The site on this bacterial CENP-V/GFA domain-containing protein posed a problem of mixed chemistry: its strands exposed hydrophobic side chains and backbone groups, bordered by acidic and basic residues. A nanobody (VHH) had to cover the former while accommodating the latter. All structures and effects described here were predictions from a structural model, plausible but never verified by measurement.

Target sequence: MALLTHRGSCHCGAVRFEVDADLEAGTLRCNCSICRKTRAWLALVPADRFRLLAGEEMLADYRFGPGRIRHRFCRSCGVRPFGMSTDGRSVAVQITCLDDLSPEQLAALPIVYVDGANDRFDRPPALTSWL

Starting nanobody: QVQLQESGGGLVQAGGSLKLSCTASGLTFSYYNMGWFRQIARKKREFVASIRSFAGRTNYLDSVKGRFIISRDDAKNTLYLQMNSLKPEDTAVYYCAAQLFFRYGTGEEDYDYWGQGTQVTVSS

Computed backbone of the complex, before any changes:
Amino acid sequence: MALLTHRGSCHCGAVRFEVDADLEAGTLRCNCSICRKTRAWLALVPADRFRLLAGEEMLADYRFGPGRIRHRFCRSCGVRPFGMSTDGRSVAVQITCLDDLSPEQLAALPIVYVDGANDRFDRPPALTSWL
Amino acid sequence: QVQLQESGGGLVQAGGSLKLSCTASGLTFSYYNMGWFRQIARKKREFVASIRSFAGRTNYLDSVKGRFIISRDDAKNTLYLQMNSLKPEDTAVYYCAAQLFFRYGTGEEDYDYWGQGTQVTVSS
């Protein structure tokens, strides 16, 4: 079991957070419309494992469609370090916004590809090489 | 279309062993954390054990730790529960359950799919 505290930030550093995550339990890449544009690589955690340390005032929300996710981005640098479910139960953290992981550690993380373009998180999409 | 089918239940004397199996169809098995729950009489289903799809990490109800062993065979789409040193209080209907890999929690509301259950009866 590797539940560890990770620290993350946006690019300019105004938004900073901590998350307790077991990244070896699987990370997620998705082909849905927003994930392809943000190049999302996510760890999903319960909300009580996430702590915003700084920059609430720099965060904006983007929502679309049914509005189930608040996509939180930094107004200054444009980076989206995490998204939050609107019910407040979960947080999706952008893996590449975690500051304590080396490229070697990132390359070793297990990635699960999901077909979010078709609302199927229970199967891979047909094409994964571009994700 | 998703179907979870348990087998291996039965009557056993206290101190004995049983091995439960659960075969899954209609889902990509490697995308699911799997769990066993049990139900005594008309009570809520109680978490017994789980095994995650990645890293294979397991979690157990305290009262079964050291006696029960959960395992999975992804090539066979099958979940197992080896139950050793059985006690009369282990008597219950045992259910197989599945949740997507990115979910957490051991509550019955955290699992998306359920089997029909298999009876385990432990006589004193």

Residues were numbered sequentially along each chain, not by an antibody scheme. All mutations were in the binder, and each mutant was built on and compared with the best design so far, called the reference.

## Mutant 1: F54W

F54, in CDR2, lay against target A25 and V112. Relative to the reference, the F54W mutant probably bound about the same and was not kept. Tryptophan preserved those contacts and reached target P110, but the extra surface apparently added little.

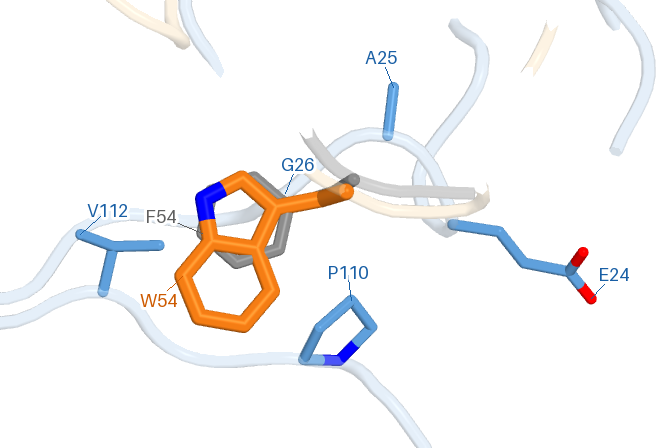
F54W near target A25, P110 and V112, with the old side chain in gray, the new one in orange and target residues in blue. The close-ups each come from a single predicted structure, whose polar contacts are dashed; the text follows the consensus of the predictions, so the two can differ.

## Mutant 2: Y31R, F101W, Y104S

In CDR1, Y31 touched target V112, D122, R123 and P124 and hydrogen-bonded to the Y113 backbone. In CDR3, F101 contacted target L28, V112 and V114, and Y104 contacted P46 and R49. Together, the mutations produced weaker predicted binding and were discarded. R31 kept the hydrogen bond but lost P124, W101 gained a bond to the target F121 backbone, and S104 only grazed P46. Losing the tyrosine rings may have been costly, although no individual effect could be separated.

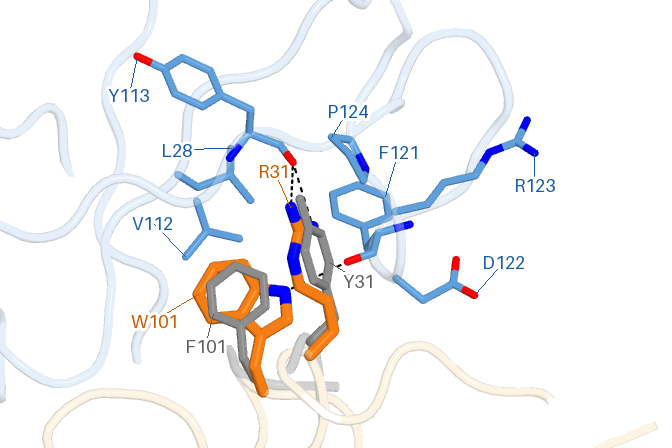
Y31R and F101W with target L28, V112, Y113 and F121 to P124.

## Mutant 3: R57I

R57, in CDR2, formed salt bridges with target D22 and E24. With R57I, predicted binding went down, and the reference stood. Isoleucine touched only target M1, while binder F54 and L100 lost contact with A25 and F121, respectively. The charge pairing had presumably been surrendered without enough new packing in return.

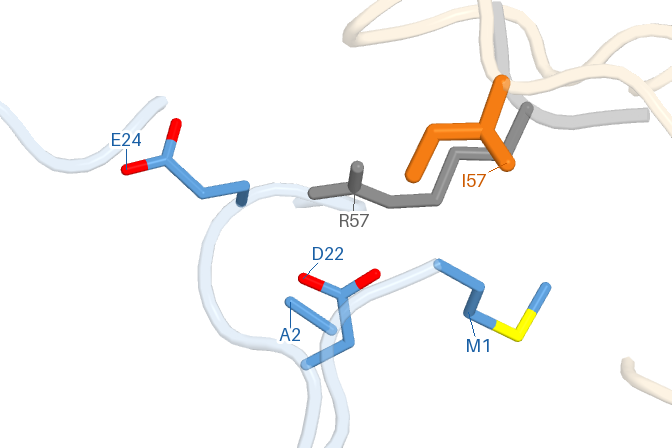
R57I with target M1, D22 and E24.

## Mutant 4: Y31G

Y31G removed the side chain lying between target V112 and the D122–P124 loop. The predicted outcome was a large loss of affinity, and the mutant was rejected. The model could no longer place the binder reliably, suggesting that the tyrosine anchored the complex.

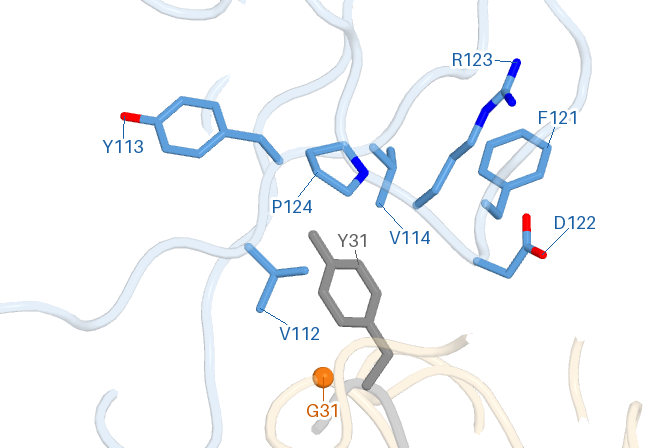
Y31G with target V112 to V114 and F121 to P124.

## Mutant 5: Y31N

Y31N put a small amide in place of the same tyrosine, the partner of the target Y113 backbone. It was notable for severely impairing predicted binding and was dropped. Again no reliable binding geometry emerged. Hydrogen-bonding capacity evidently did not suffice without the reach and surface of the ring.

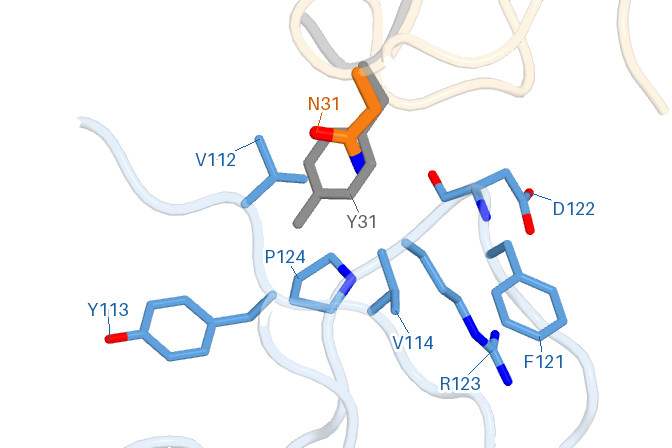
Y31N with target V112 to V114 and F121 to P124.

## Mutant 6: R57L, L100S, Y104F

R57 paired with target D22 and E24, L100 in CDR3 touched F121 and D122, and Y104 rested on P46 and R49. Relative to the reference, the triple mutant probably bound far worse and was set aside. Its position on the target was too uncertain to read contacts. Removing both salt bridges and leucine packing was a plausible cause, but no mutation could be singled out.

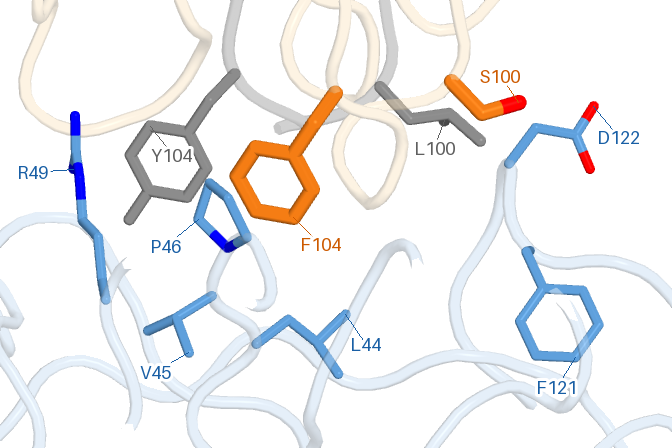
Y104F and L100S with target P46, R49, F121 and D122.

## Mutant 7: F101W

F101W, now alone, enlarged the ring that covered target L28, V112 and V114. It produced tighter predicted binding and became the reference. Tryptophan retained these contacts, added G26 and hydrogen-bonded to the target F121 backbone, although binder F54 and L100 again lost A25 and F121. The indole probably suited the site by combining a broad nonpolar face with an NH donor. The deficit of mutant 2 therefore likely came from its other mutations.

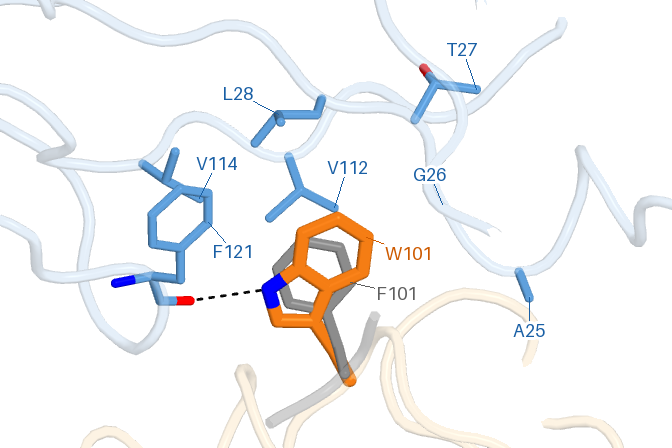
F101W with target G26, L28, V112, V114 and F121.

## Mutant 8: Y104F

Y104F removed the hydroxyl from the ring touching target P46 and R49. Predicted binding stayed essentially flat, leaving the reference unchanged. Phenylalanine kept P46 and lost R49, implying that the hydroxyl and the arginine contact contributed little.

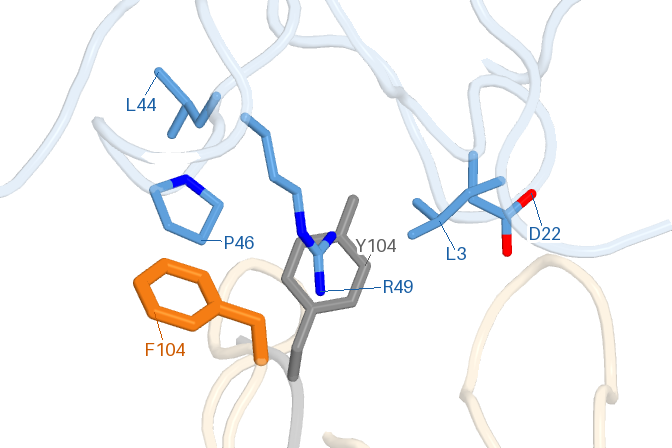
Y104F with target L44, P46 and R49.

## Mutant 9: F54I, A55G, Y104F

In the reference, F54 touched target V112, neighbouring A55 brushed E24 and A25, and Y104 contacted P46 and R49. The predicted outcome was a gain of affinity, and all the mutations were carried forward. I54 met target A25, G26, P110 and V112, G55 grazed E24, and F104 retained P46. Binder W101 gained T27, while R57 lost its E24 salt bridge. Since Y104F alone had been about neutral, a closer fit of the slimmer CDR2 was a plausible explanation, but neither mutation there was isolated.

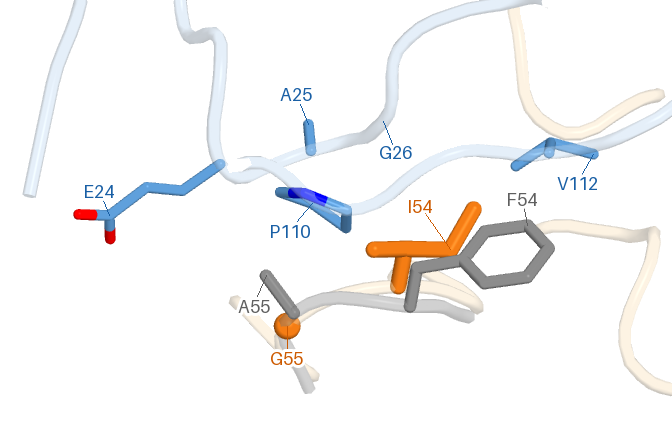
F54I and A55G with target E24 to G26, P110 and V112.

## Mutant 10: T28I

T28, in CDR1, made only glancing contact with target D122 and R123. T28I merited attention because it improved predicted binding, becoming the reference. Isoleucine settled against R123, and binder R57 gained a hydrogen bond to the target M1 backbone. The larger nonpolar side chain may have exploited the aliphatic stem of R123.

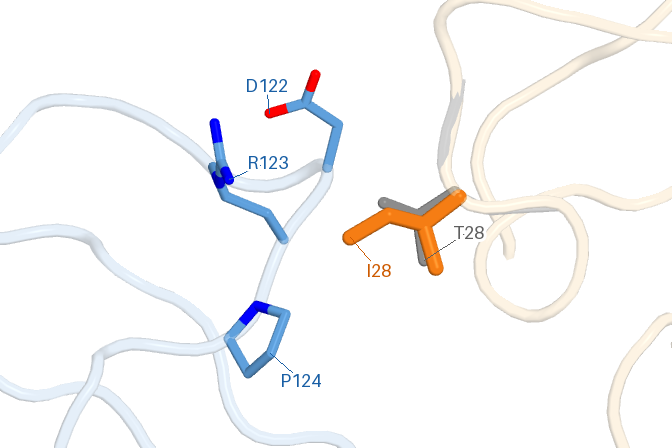
T28I with target D122, R123 and P124.

## Mutant 11: Y32G

Y32, also in CDR1, rested against target D122. Relative to the reference, Y32G probably bound far worse and was rejected. Glycine made no persistent contact, and binder I54 lost V112, although Y31 gained V114 and L100 regained F121. The size of the penalty suggested that the ring also supported the binder's loops, or that glycine made CDR1 too flexible.

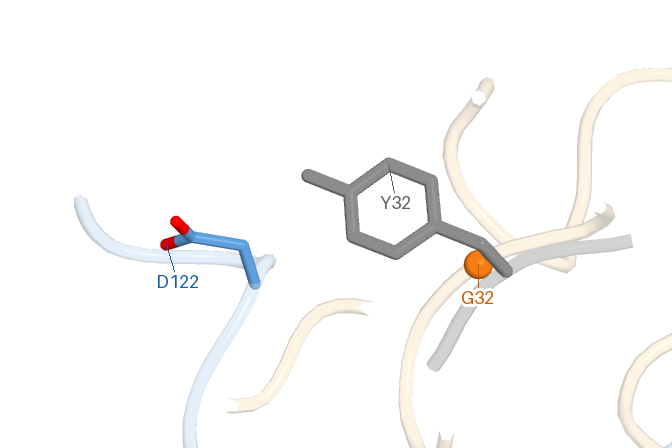
Y32G with target D122.

## Mutant 12: R57F

By this stage, R57 lay against target M1 and hydrogen-bonded to its backbone. R57F produced tighter predicted binding and was adopted. The binder shifted, placing F57 against target L3, V45, P46 and R49. Binder Y31 added packing with Y113 and V114, I54 traded A25 and P110 for T27, and W101 lost G26. Unlike isoleucine in mutant 3, the ring reached a largely nonpolar patch, which probably repaid the lost polar contact. The intervening mutations, however, prevented a direct comparison.

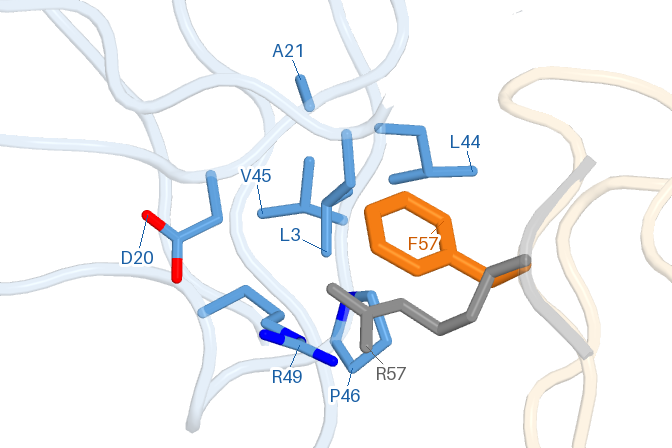
R57F with target L3, V45, P46 and R49, the old binder laid onto the new pose.

## Mutant 13: G55M

The backbone of G55 now hydrogen-bonded to that of target A25. With G55M, predicted binding fell sharply, and glycine was retained. Methionine kept that bond, added another with G26 and touched target L23, G26, T27 and A43, while binder I54 lost G26. These contacts did not explain the decline; crowding or backbone strain was possible.

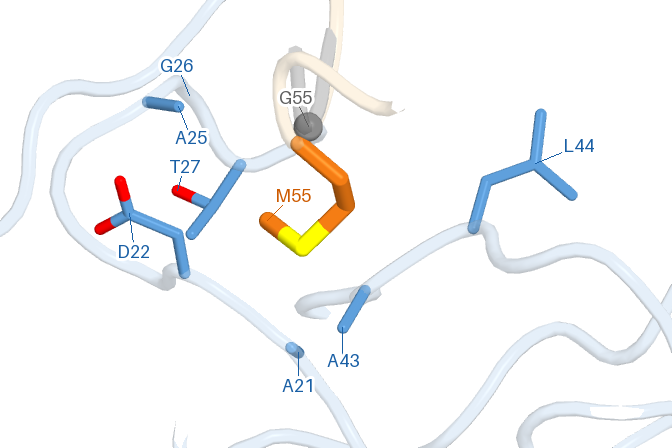
G55M with target A25, G26, T27 and A43.

## Mutant 14: I28T, Y31N, F57R

I28 touched target R123, Y31 bridged V112–V114 and D122–P124, and F57 covered L3, V45, P46 and R49. The predicted outcome was a large loss of affinity, and the reference was kept. No dependable complex was obtained. Y31N had been similarly damaging alone and might have sufficed, although the other mutations also undid earlier gains.

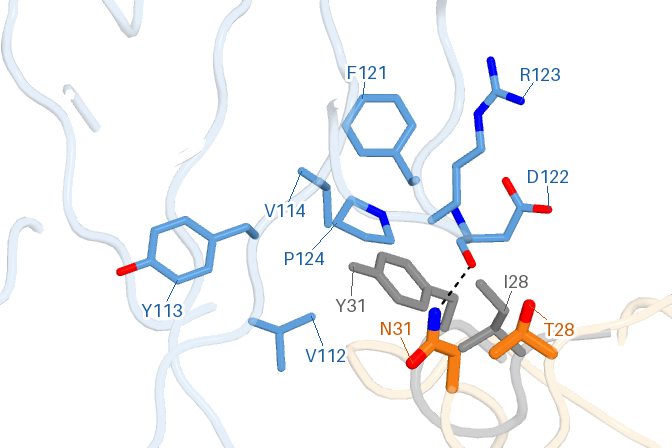
Y31N and I28T with target V112 to V114 and F121 to P124.

## Mutant 15: L100F

L100 lay against target D122. L100F was of interest because it impaired predicted binding, and it was not retained. Phenylalanine only skimmed target F121 and D122, suggesting that the rigid ring fitted this loop less well than leucine.

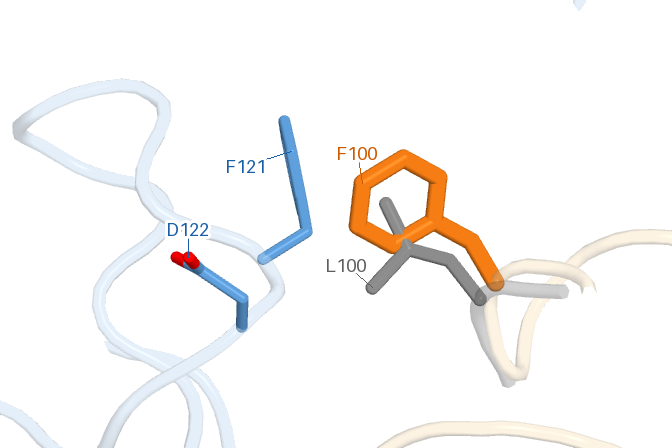
L100F with target F121 and D122.

## Final design and requirements of the site

Mutant 12 was the best overall, carrying T28I, F54I, A55G, R57F, F101W and Y104F. Its interface was modelled with confidence, and it was predicted to bind far better than the starting nanobody.

Final sequence: QVQLQESGGGLVQAGGSLKLSCTASGLIFSYYNMGWFRQIARKKREFVASIRSIGGFTNYLDSVKGRFIISRDDAKNTLYLQMNSLKPEDTAVYYCAAQLWFRFGTGEEDYDYWGQGTQVTVSS

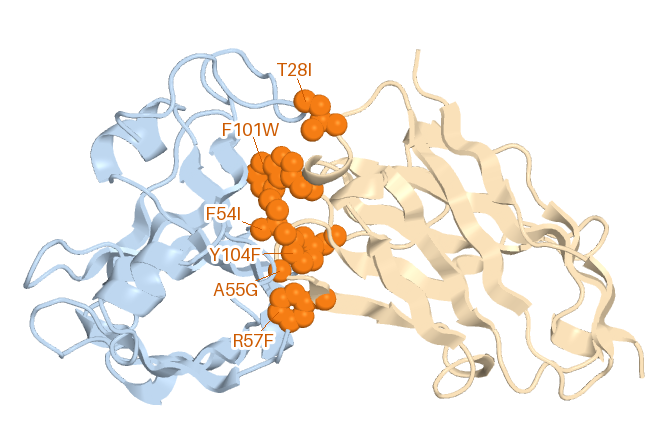
The final complex, with the target in pale blue, the binder in pale orange and side chains differing from the start as orange spheres.

The predictions favored an aromatic-rich binder that also engaged the target's backbone. Binder Y31 bridged target V112–V114 and D122–P124 while bonding to the Y113 backbone, with Y32 against D122. W101 covered target L28, L44, V114 and F121 and bonded to the F121 backbone. F57 occupied the patch around target L3, V45, P46 and R49, adjoined by binder F104, which needed no hydroxyl. Binder F102 also touched F121 but was never varied.

Elsewhere, the predictions favored aliphatic side chains, with I28 against target R123 and L100 against D122. I54 and G55, adopted together, fitted along target A25–L28. The choices to avoid were small residues at binder position 31, glycine at 32, methionine at 55, phenylalanine at 100, and removing the charge at 57 without supplying replacement packing.